Tuning a nanobody against a Streptomyces ANTAR domain protein

The starting design is a nanobody that sits against a largely helical surface of an ANTAR domain-containing protein from Streptomyces. All the structures and binding effects described here come from computation, and none is a measurement.

Target sequence: MEVGQLKHALASHEVVDQAIGVIVATGHMSPGESFDVLREVSMHTNIKLRHVAELVIEWGRTGNLCADVRHELDRRLAQRRAQGAASQPA

Starting nanobody: QVQLVESGGGLVQAGGSLRLSCAASGSTSSIAIMGWYRQAPGKQRELVAVITDDGDTNYADSVEGRSTISSDNAKNTVYLQLSSLKPEDTAVYYCNAAVPGRGGSFGFIDYWGQGTQVTVSS

Modelled complex:
Amino acid sequence: MEVGQLKHALASHEVVDQAIGVIVATGHMSPGESFDVLREVSMHTNIKLRHVAELVIEWGRTGNLCADVRHELDRRLAQRRAQGAASQPA
Amino acid sequence: QVQLVESGGGLVQAGGSLRLSCAASGSTSSIAIMGWYRQAPGKQRELVAVITDDGDTNYADSVEGRSTISSDNAKNTVYLQLSSLKPEDTAVYYCNAAVPGRGGSFGFIDYWGQGTQVTVSS
């Protein structure tokens, strides 16, 4: 494995992990559920997972998230709540 | 702000049917999920059925096959049709609306109606 390829893989993993942390902290979800949400947003928006993660990190810092990504995030969360056995509201 | 008003509850004999309605007013365009929950005396509130703004539905096992949740095309009213009613369906039925949070949180804000009593006699 080339050093450049390893550095890129590590940086990509770090960005996704940071975004998972933002979702865990703000959405009170497990890390696994948070990753699934990011992946689903990426799939439905056709935005690469790393870039979705970058947007979520920026949202954590600033409170700003573009309307298309925010809408898709909200829809993924709504589907998970609708489908889950633990969908009882507070 | 969202207000929810349930209607259609009442007394019905076992084996009967009932249609519950929930009318939403206020800032209704942001509602992502609507649903019905019920609470029998001495029991915890439990899910009955939910519907998302794009039409996906889910039902509790206890009512699957005997219930249908639907929405008006205007999306301000949600219905729950219950059939083959049993005495164990006796409960207060609550309408719920979930609205995505704003700012630094991405959960939901929940709004509740005051509930409508359904009583199923044997």

Residues are numbered sequentially along each chain, not by an antibody scheme. In the nanobody's CDR3 loop, Phe106 rests in a mostly hydrophobic patch formed by the target's Ile23, Thr26, Gly27, Met29, Trp59, Leu73 and Leu77. The loop's backbone hydrogen-bonds to target Trp59 and Arg70, while its Asn96 and Asp110 engage target Arg81. CDR1 and CDR2 follow the target helix from Arg75 to Ala82, and the framework meets Pro89 near the target's end.

Each candidate adds one nanobody mutation to the parent sequence, the best design up to that point, and is compared with it.

Does changing arginine 102 to glutamine weaken binding? Result: No, predicted binding looks unaffected, and the parent stays. Both side chains only graze target Arg70, so the charge at this CDR3 position seems to matter little.

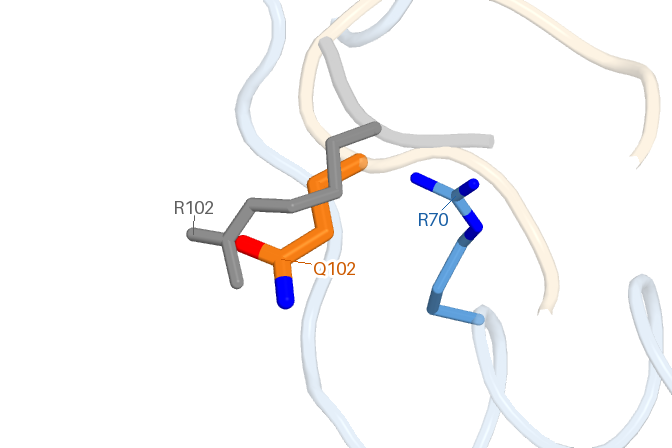
Arginine 102 to glutamine beside target Arg70, with the old side chain in gray, the new one in orange and the target in blue. Here and below, any dashes link polar atoms that lie close in one sampled model; only those that persist from model to model count as bonds in the text.

Is the aspartate 110 to methionine candidate a stronger or weaker binder than the parent? Result: Much weaker, by prediction. Asp110 in CDR3 forms a salt bridge with target Arg81 and touches Pro89. With methionine, no reliable binding arrangement emerges, plausibly because a neutral side chain cannot replace the charge pair.

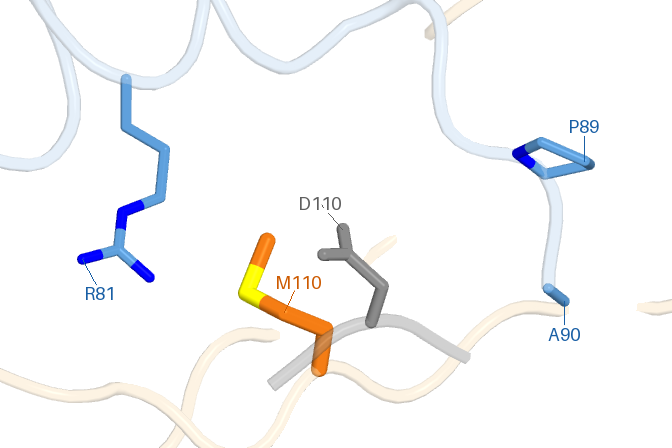
Aspartate 110 to methionine, with target Arg81, Pro89 and Ala90.

Is the interaction likely to be reinforced by changing phenylalanine 106 to leucine? Result: Yes, it is predicted to be reinforced, and this candidate becomes the parent sequence. Leucine keeps the contacts with target Thr26, Gly27, Trp59, Leu73 and Leu77, but gives up Ile23 and Met29. A smaller, flexible hydrophobic group may fit this patch more comfortably than a rigid ring.

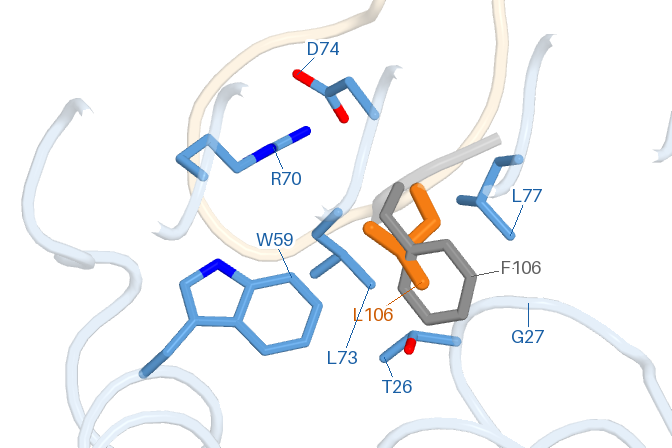
Phenylalanine 106 to leucine, with target Thr26, Gly27, Trp59, Leu73 and Leu77.

Does changing asparagine 58 to aspartate weaken the interaction between binder and target? Result: Yes, it weakens the modelled interaction. Asn58 in CDR2 hydrogen-bonds to the backbone of target Ala82 and Gln83. Aspartate cannot donate such bonds, and it engages Gln79 and Gln83 in a shifted pose. The nanobody's Ile33 and Asn96 lose target Arg81, and its Asp54 ends up near the similarly charged target Glu72.

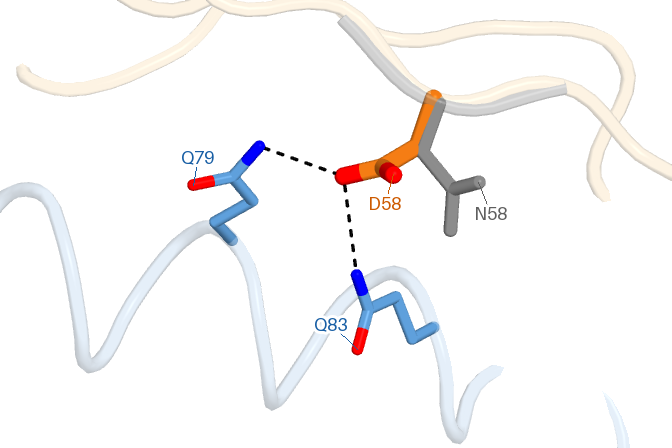
Asparagine 58 to aspartate, with target Gln79 and Gln83 and the old binder overlaid on the new pose.

How does changing serine 105 to lysine affect the binder? Result: It probably matches the parent, which is kept. This CDR3 residue hydrogen-bonds to target Arg70 through a backbone contact, and lysine preserves that bond.

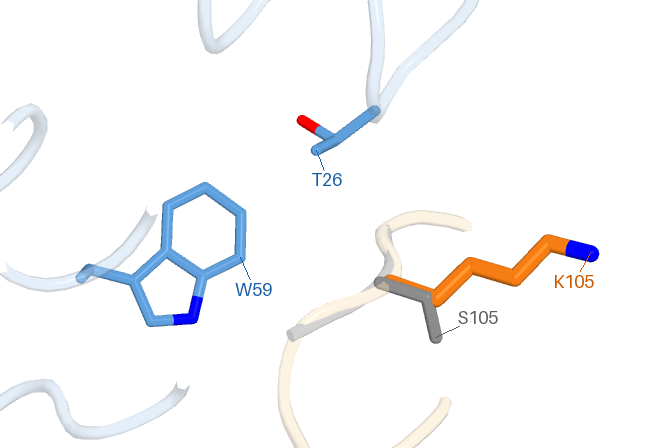
Serine 105 to lysine, with target Thr26 and Trp59.

Is changing aspartate 53 to proline likely to hurt the interaction? Result: Yes, it is predicted to hurt. In the current parent, Asp53 in CDR2 forms a salt bridge with target Arg75, which proline only brushes. Neighboring Asp54 also loses a salt bridge to target Arg76. Both the missing charge and a stiffer loop could contribute.

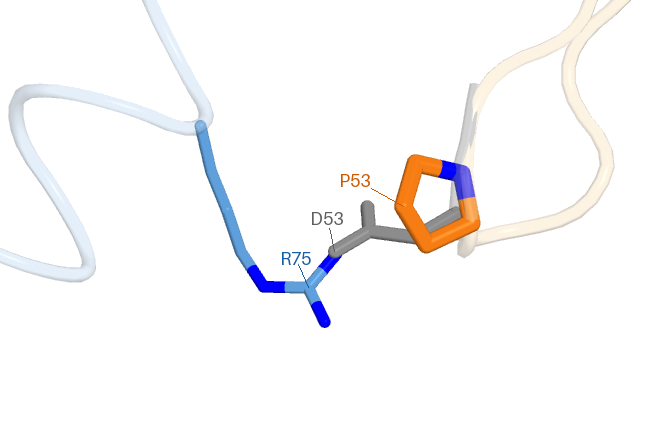
Aspartate 53 to proline, with target Arg75.

Does changing leucine 106 to aspartate weaken binding? Result: Yes, predicted binding falls sharply. Leucine nestles against target Trp59, Leu73 and Leu77, whereas the aspartate candidate has no dependable pose. Burying a charge in this patch would mean stripping away its water with little compensation.

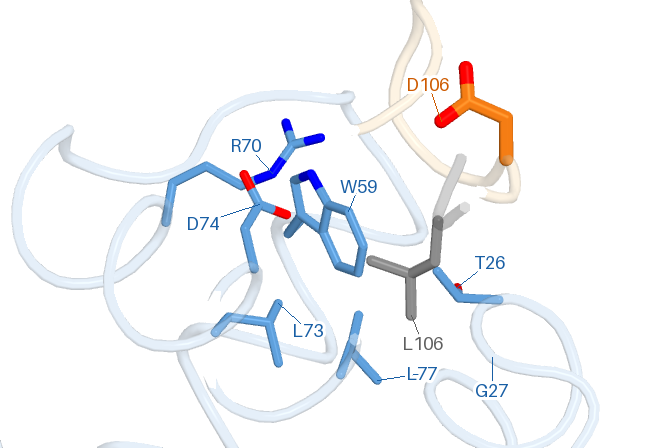
Leucine 106 to aspartate, with target Thr26, Gly27, Trp59, Leu73 and Leu77.

Is the threonine 52 to glycine candidate a stronger or weaker binder? Result: Weaker, in the prediction. Thr52 in CDR2 lies lightly against target Ala78, Gln79 and Ala82, and glycine keeps only a faint contact with Gln79. The pose moves, and although new contacts form, the nanobody's Ile33, Asp54 and Asp56 lose their links to target Arg81, Arg75 and Gln79, respectively.

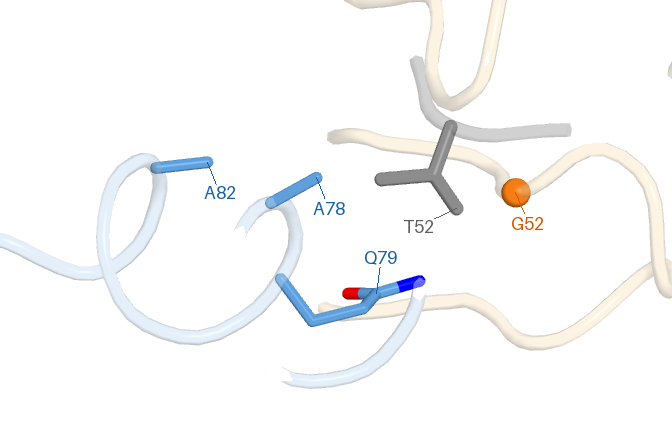
Threonine 52 to glycine, with target Ala78, Gln79 and Ala82.

Is the interaction likely to be reinforced by changing threonine 52 to serine? Result: No, it is predicted to be undermined. Serine touches target Arg75 and hydrogen-bonds to Gln79, but the pose shifts again, separating Ile33 from target Arg81 and Asn58 from the target's Ala82 backbone. Since glycine and serine both fall short, threonine's branched shape may help seat CDR2.

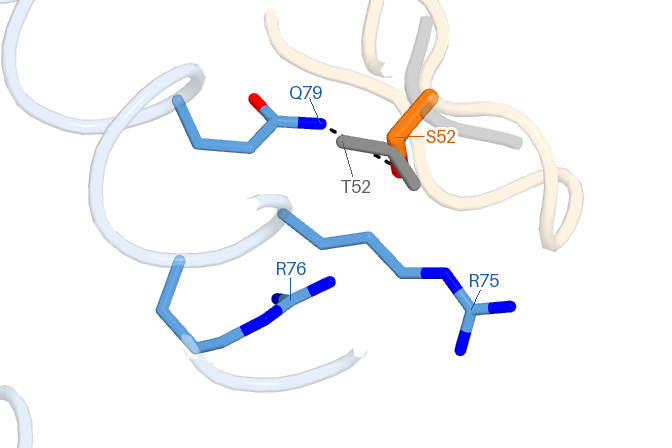
Threonine 52 to serine, with target Arg75, Arg76 and Gln79 and the old binder overlaid on the new pose.

Does changing alanine 32 to leucine weaken the interaction? Result: No, the modelled interaction tightens, and this mutation joins Leu106 in the parent sequence. Alanine in CDR1 scarcely reaches target Ala78, while leucine lies against Asp74, Arg75 and Ala78. Covering more of the helix, including the nonpolar stems of charged side chains, seems to outweigh a lost contact between Phe108 and target Arg81.

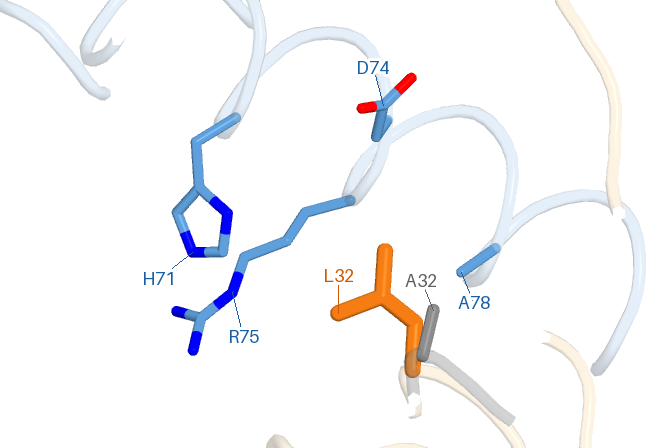
Alanine 32 to leucine, with target Asp74, Arg75 and Ala78.

How does changing isoleucine 33 to tyrosine affect the binder? Result: It is predicted to underperform the parent badly. Ile33 in CDR1 already fits against target Ala78 and Arg81, and with tyrosine the complex cannot be modelled with confidence. There may be no room for a large ring.

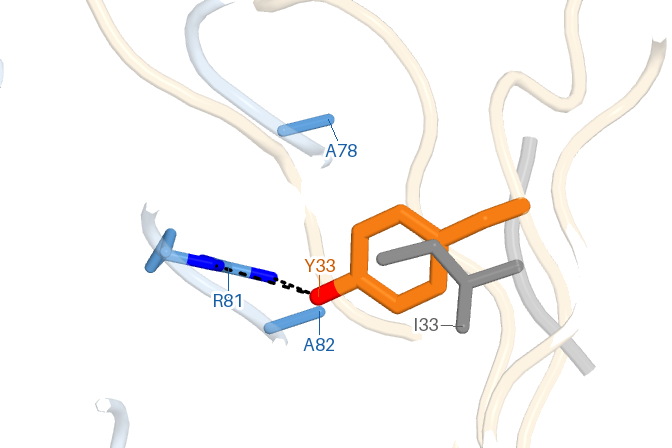
Isoleucine 33 to tyrosine, with target Ala78, Arg81 and Ala82.

Is changing proline 100 to valine likely to hurt the interaction? Result: Yes, the prediction is that it hurts. Both residues touch target Asp74, but valine shifts the pose, pulling Leu32 off target Arg75 and Ile33 off target Arg81. Proline's ring may be holding CDR3 in a useful shape.

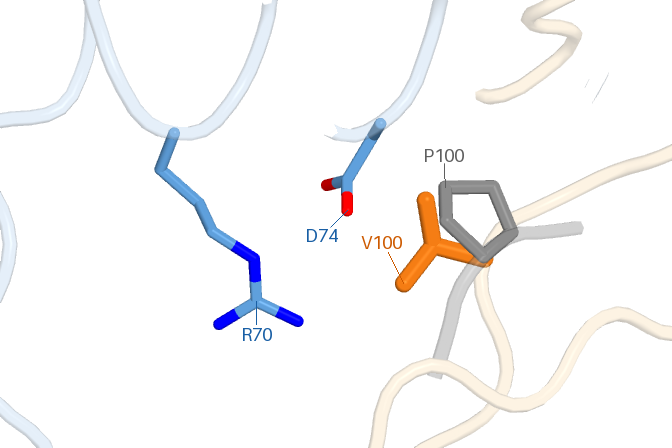
Proline 100 to valine, with target Arg70 and Asp74.

Does changing aspartate 56 to glycine weaken binding? Result: No, computed binding looks unaffected, and the parent stays. Asp56 in CDR2 hydrogen-bonds to target Gln79, while glycine makes no lasting contact. Framework hydrogen bonds from Tyr37 and Arg45 to target Gln88 and Ala90 also disappear, so these bonds all appear dispensable here.

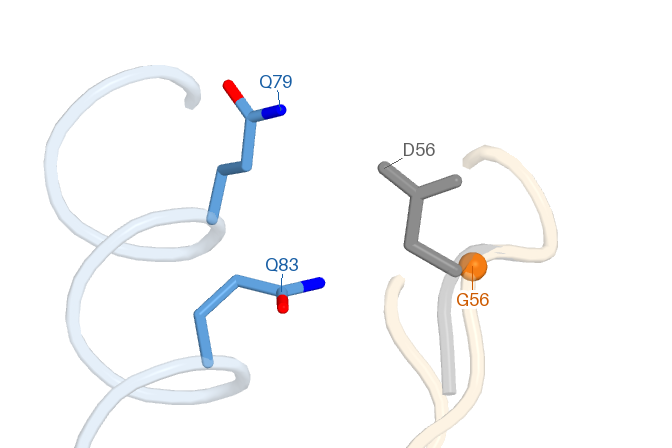
Aspartate 56 to glycine, with target Gln79 and Gln83.

Is the asparagine 96 to valine candidate a stronger or weaker binder? Result: Far weaker, as modelled. Asn96, at the base of CDR3, hydrogen-bonds to target Arg81, which valine's side chain cannot do. Framework contacts with target Gln88, Pro89 and Ala90 go too. The previous candidate shed two of those without a predicted cost, making the Arg81 bond a likelier cause.

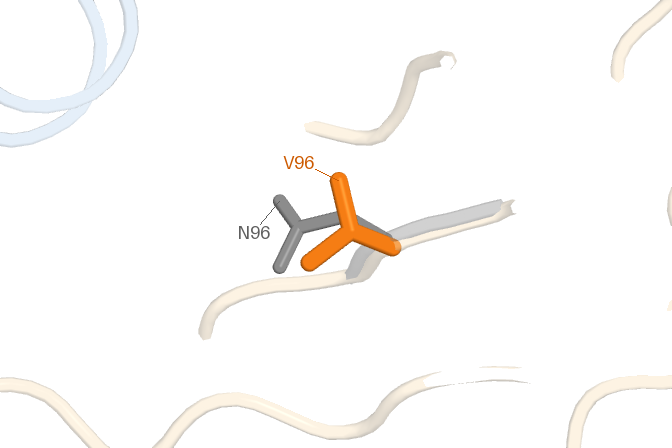
Asparagine 96 to valine, with the old binder overlaid on the new pose and no target residue near enough to draw.

Is the interaction likely to be reinforced by changing glycine 101 to aspartate? Result: No, it is predicted to stay about as it is, so the parent is kept. This CDR3 position retains its backbone hydrogen bond to target Arg70. Nearby Gly103 and Ser105 lose theirs to the target, and the contacts do not explain why that costs so little.

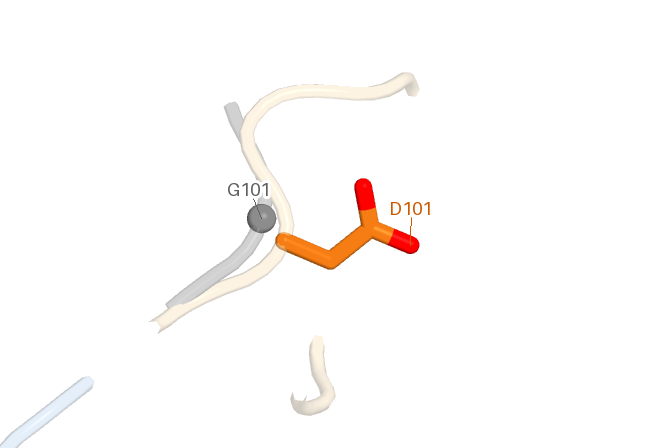
Glycine 101 to aspartate, with no target residue near enough to draw.

Does changing glycine 101 to arginine weaken the interaction? Result: No, the predicted interaction tightens, and Arg101 joins Leu32 and Leu106 in the parent sequence. The backbone bond to target Arg70 remains, and Tyr37 loses its bond to target Gln88. The new side chain gains no clear partner, so the contacts leave this improvement unexplained.

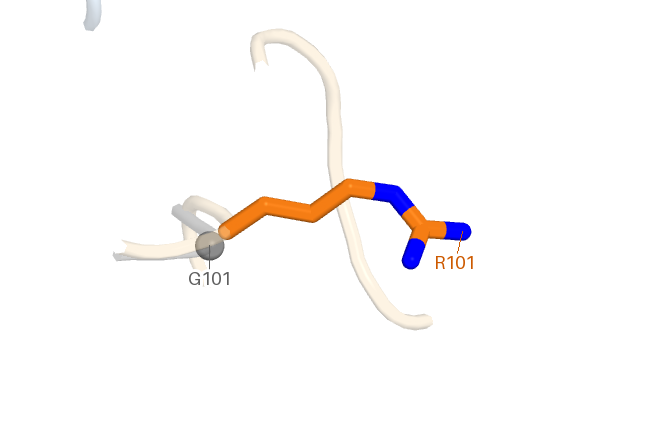
Glycine 101 to arginine, with no target residue near enough to draw.

How does changing valine 50 to serine affect the binder? Result: It is expected to fall far below the parent. Val50 in CDR2 makes a hydrophobic contact with target Ala82, which the smaller, polar serine hardly reaches. Thr52 and Asp53 gain contacts, but Ile33 loses target Arg81 and Asp56 loses target Gln79. Valine probably helps keep the nanobody aligned on the helix.

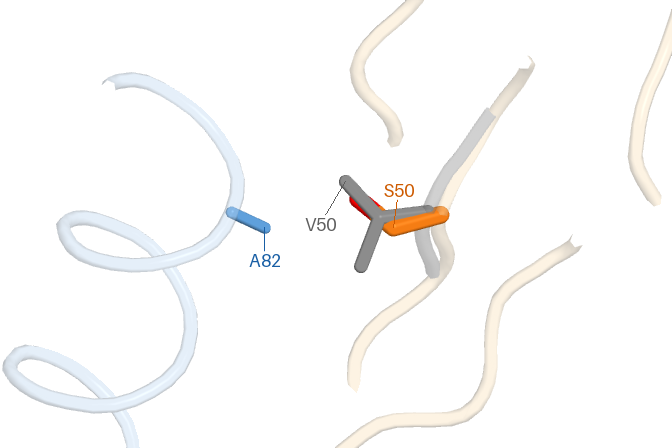
Valine 50 to serine, with target Ala82 and the old binder overlaid on the new pose.

Is changing aspartate 56 to glutamate likely to hurt the interaction? Result: No, the predicted interaction stays about the same, and aspartate is kept. The longer acid still touches and hydrogen-bonds to target Gln79. Together with the glycine candidate, this suggests a forgiving position.

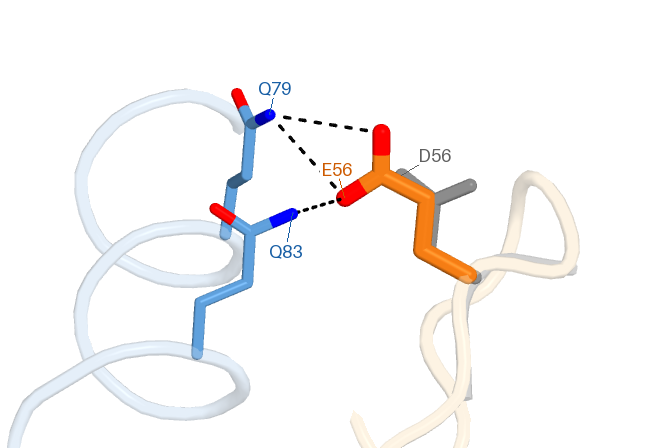
Aspartate 56 to glutamate, with target Gln79 and Gln83.

Does changing serine 105 to tyrosine weaken binding? Result: Yes, predicted binding drops steeply. The backbone bond to target Arg70 survives, and Asp56 merely sits less closely against target Gln79, which hardly accounts for the drop. Lysine was tolerated here, so a rigid ring may disturb CDR3 in a way that a flexible chain does not.

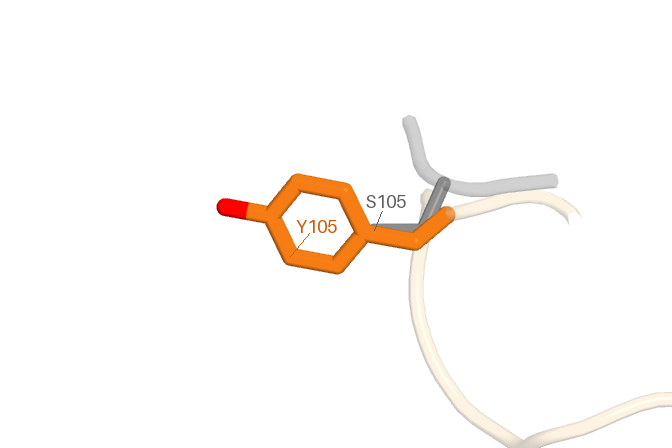
Serine 105 to tyrosine, with no target residue near enough to draw.

The best design carries three mutations: alanine 32 to leucine, glycine 101 to arginine and phenylalanine 106 to leucine. It is predicted to bind far better than the starting nanobody, with a confidently modelled interface.

Final nanobody: QVQLVESGGGLVQAGGSLRLSCAASGSTSSILIMGWYRQAPGKQRELVAVITDDGDTNYADSVEGRSTISSDNAKNTVYLQLSSLKPEDTAVYYCNAAVPRRGGSLGFIDYWGQGTQVTVSS

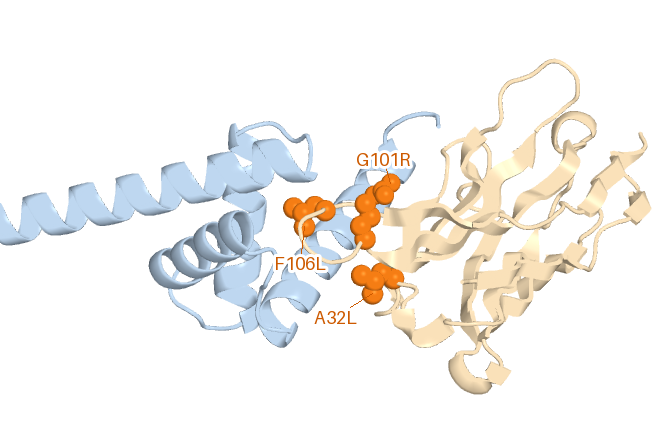
The final complex, with the target in pale blue, the nanobody in pale orange and the mutated side chains as orange spheres.

For this target, the predictions favor well-fitted aliphatic side chains at the hydrophobic contacts. Nanobody Leu106 suits the patch around target Trp59, Leu73 and Leu77, while Leu32, Ile33 and Val50 cover the helix from target Asp74 to Ala82. They also favor polar partners for the target's arginines: Asn96 and Asp110 for Arg81, and Asp53 and Asp54 for Arg75. The nanobody's Thr52, Asn58 and Pro100 appear to maintain the pose, and arginine is preferred at its position 101 for reasons that remain unclear.

Nanobody positions 56 and 102 tolerate the changes tried. The predictions argue against an acid at 58 or 106, tyrosine at 33 or 105, smaller residues at 50 or 52, valine at 100, and nonpolar replacements at 53, 96 or 110. Above all, they disfavor trading the established seat on the helix for new contacts in a shifted pose.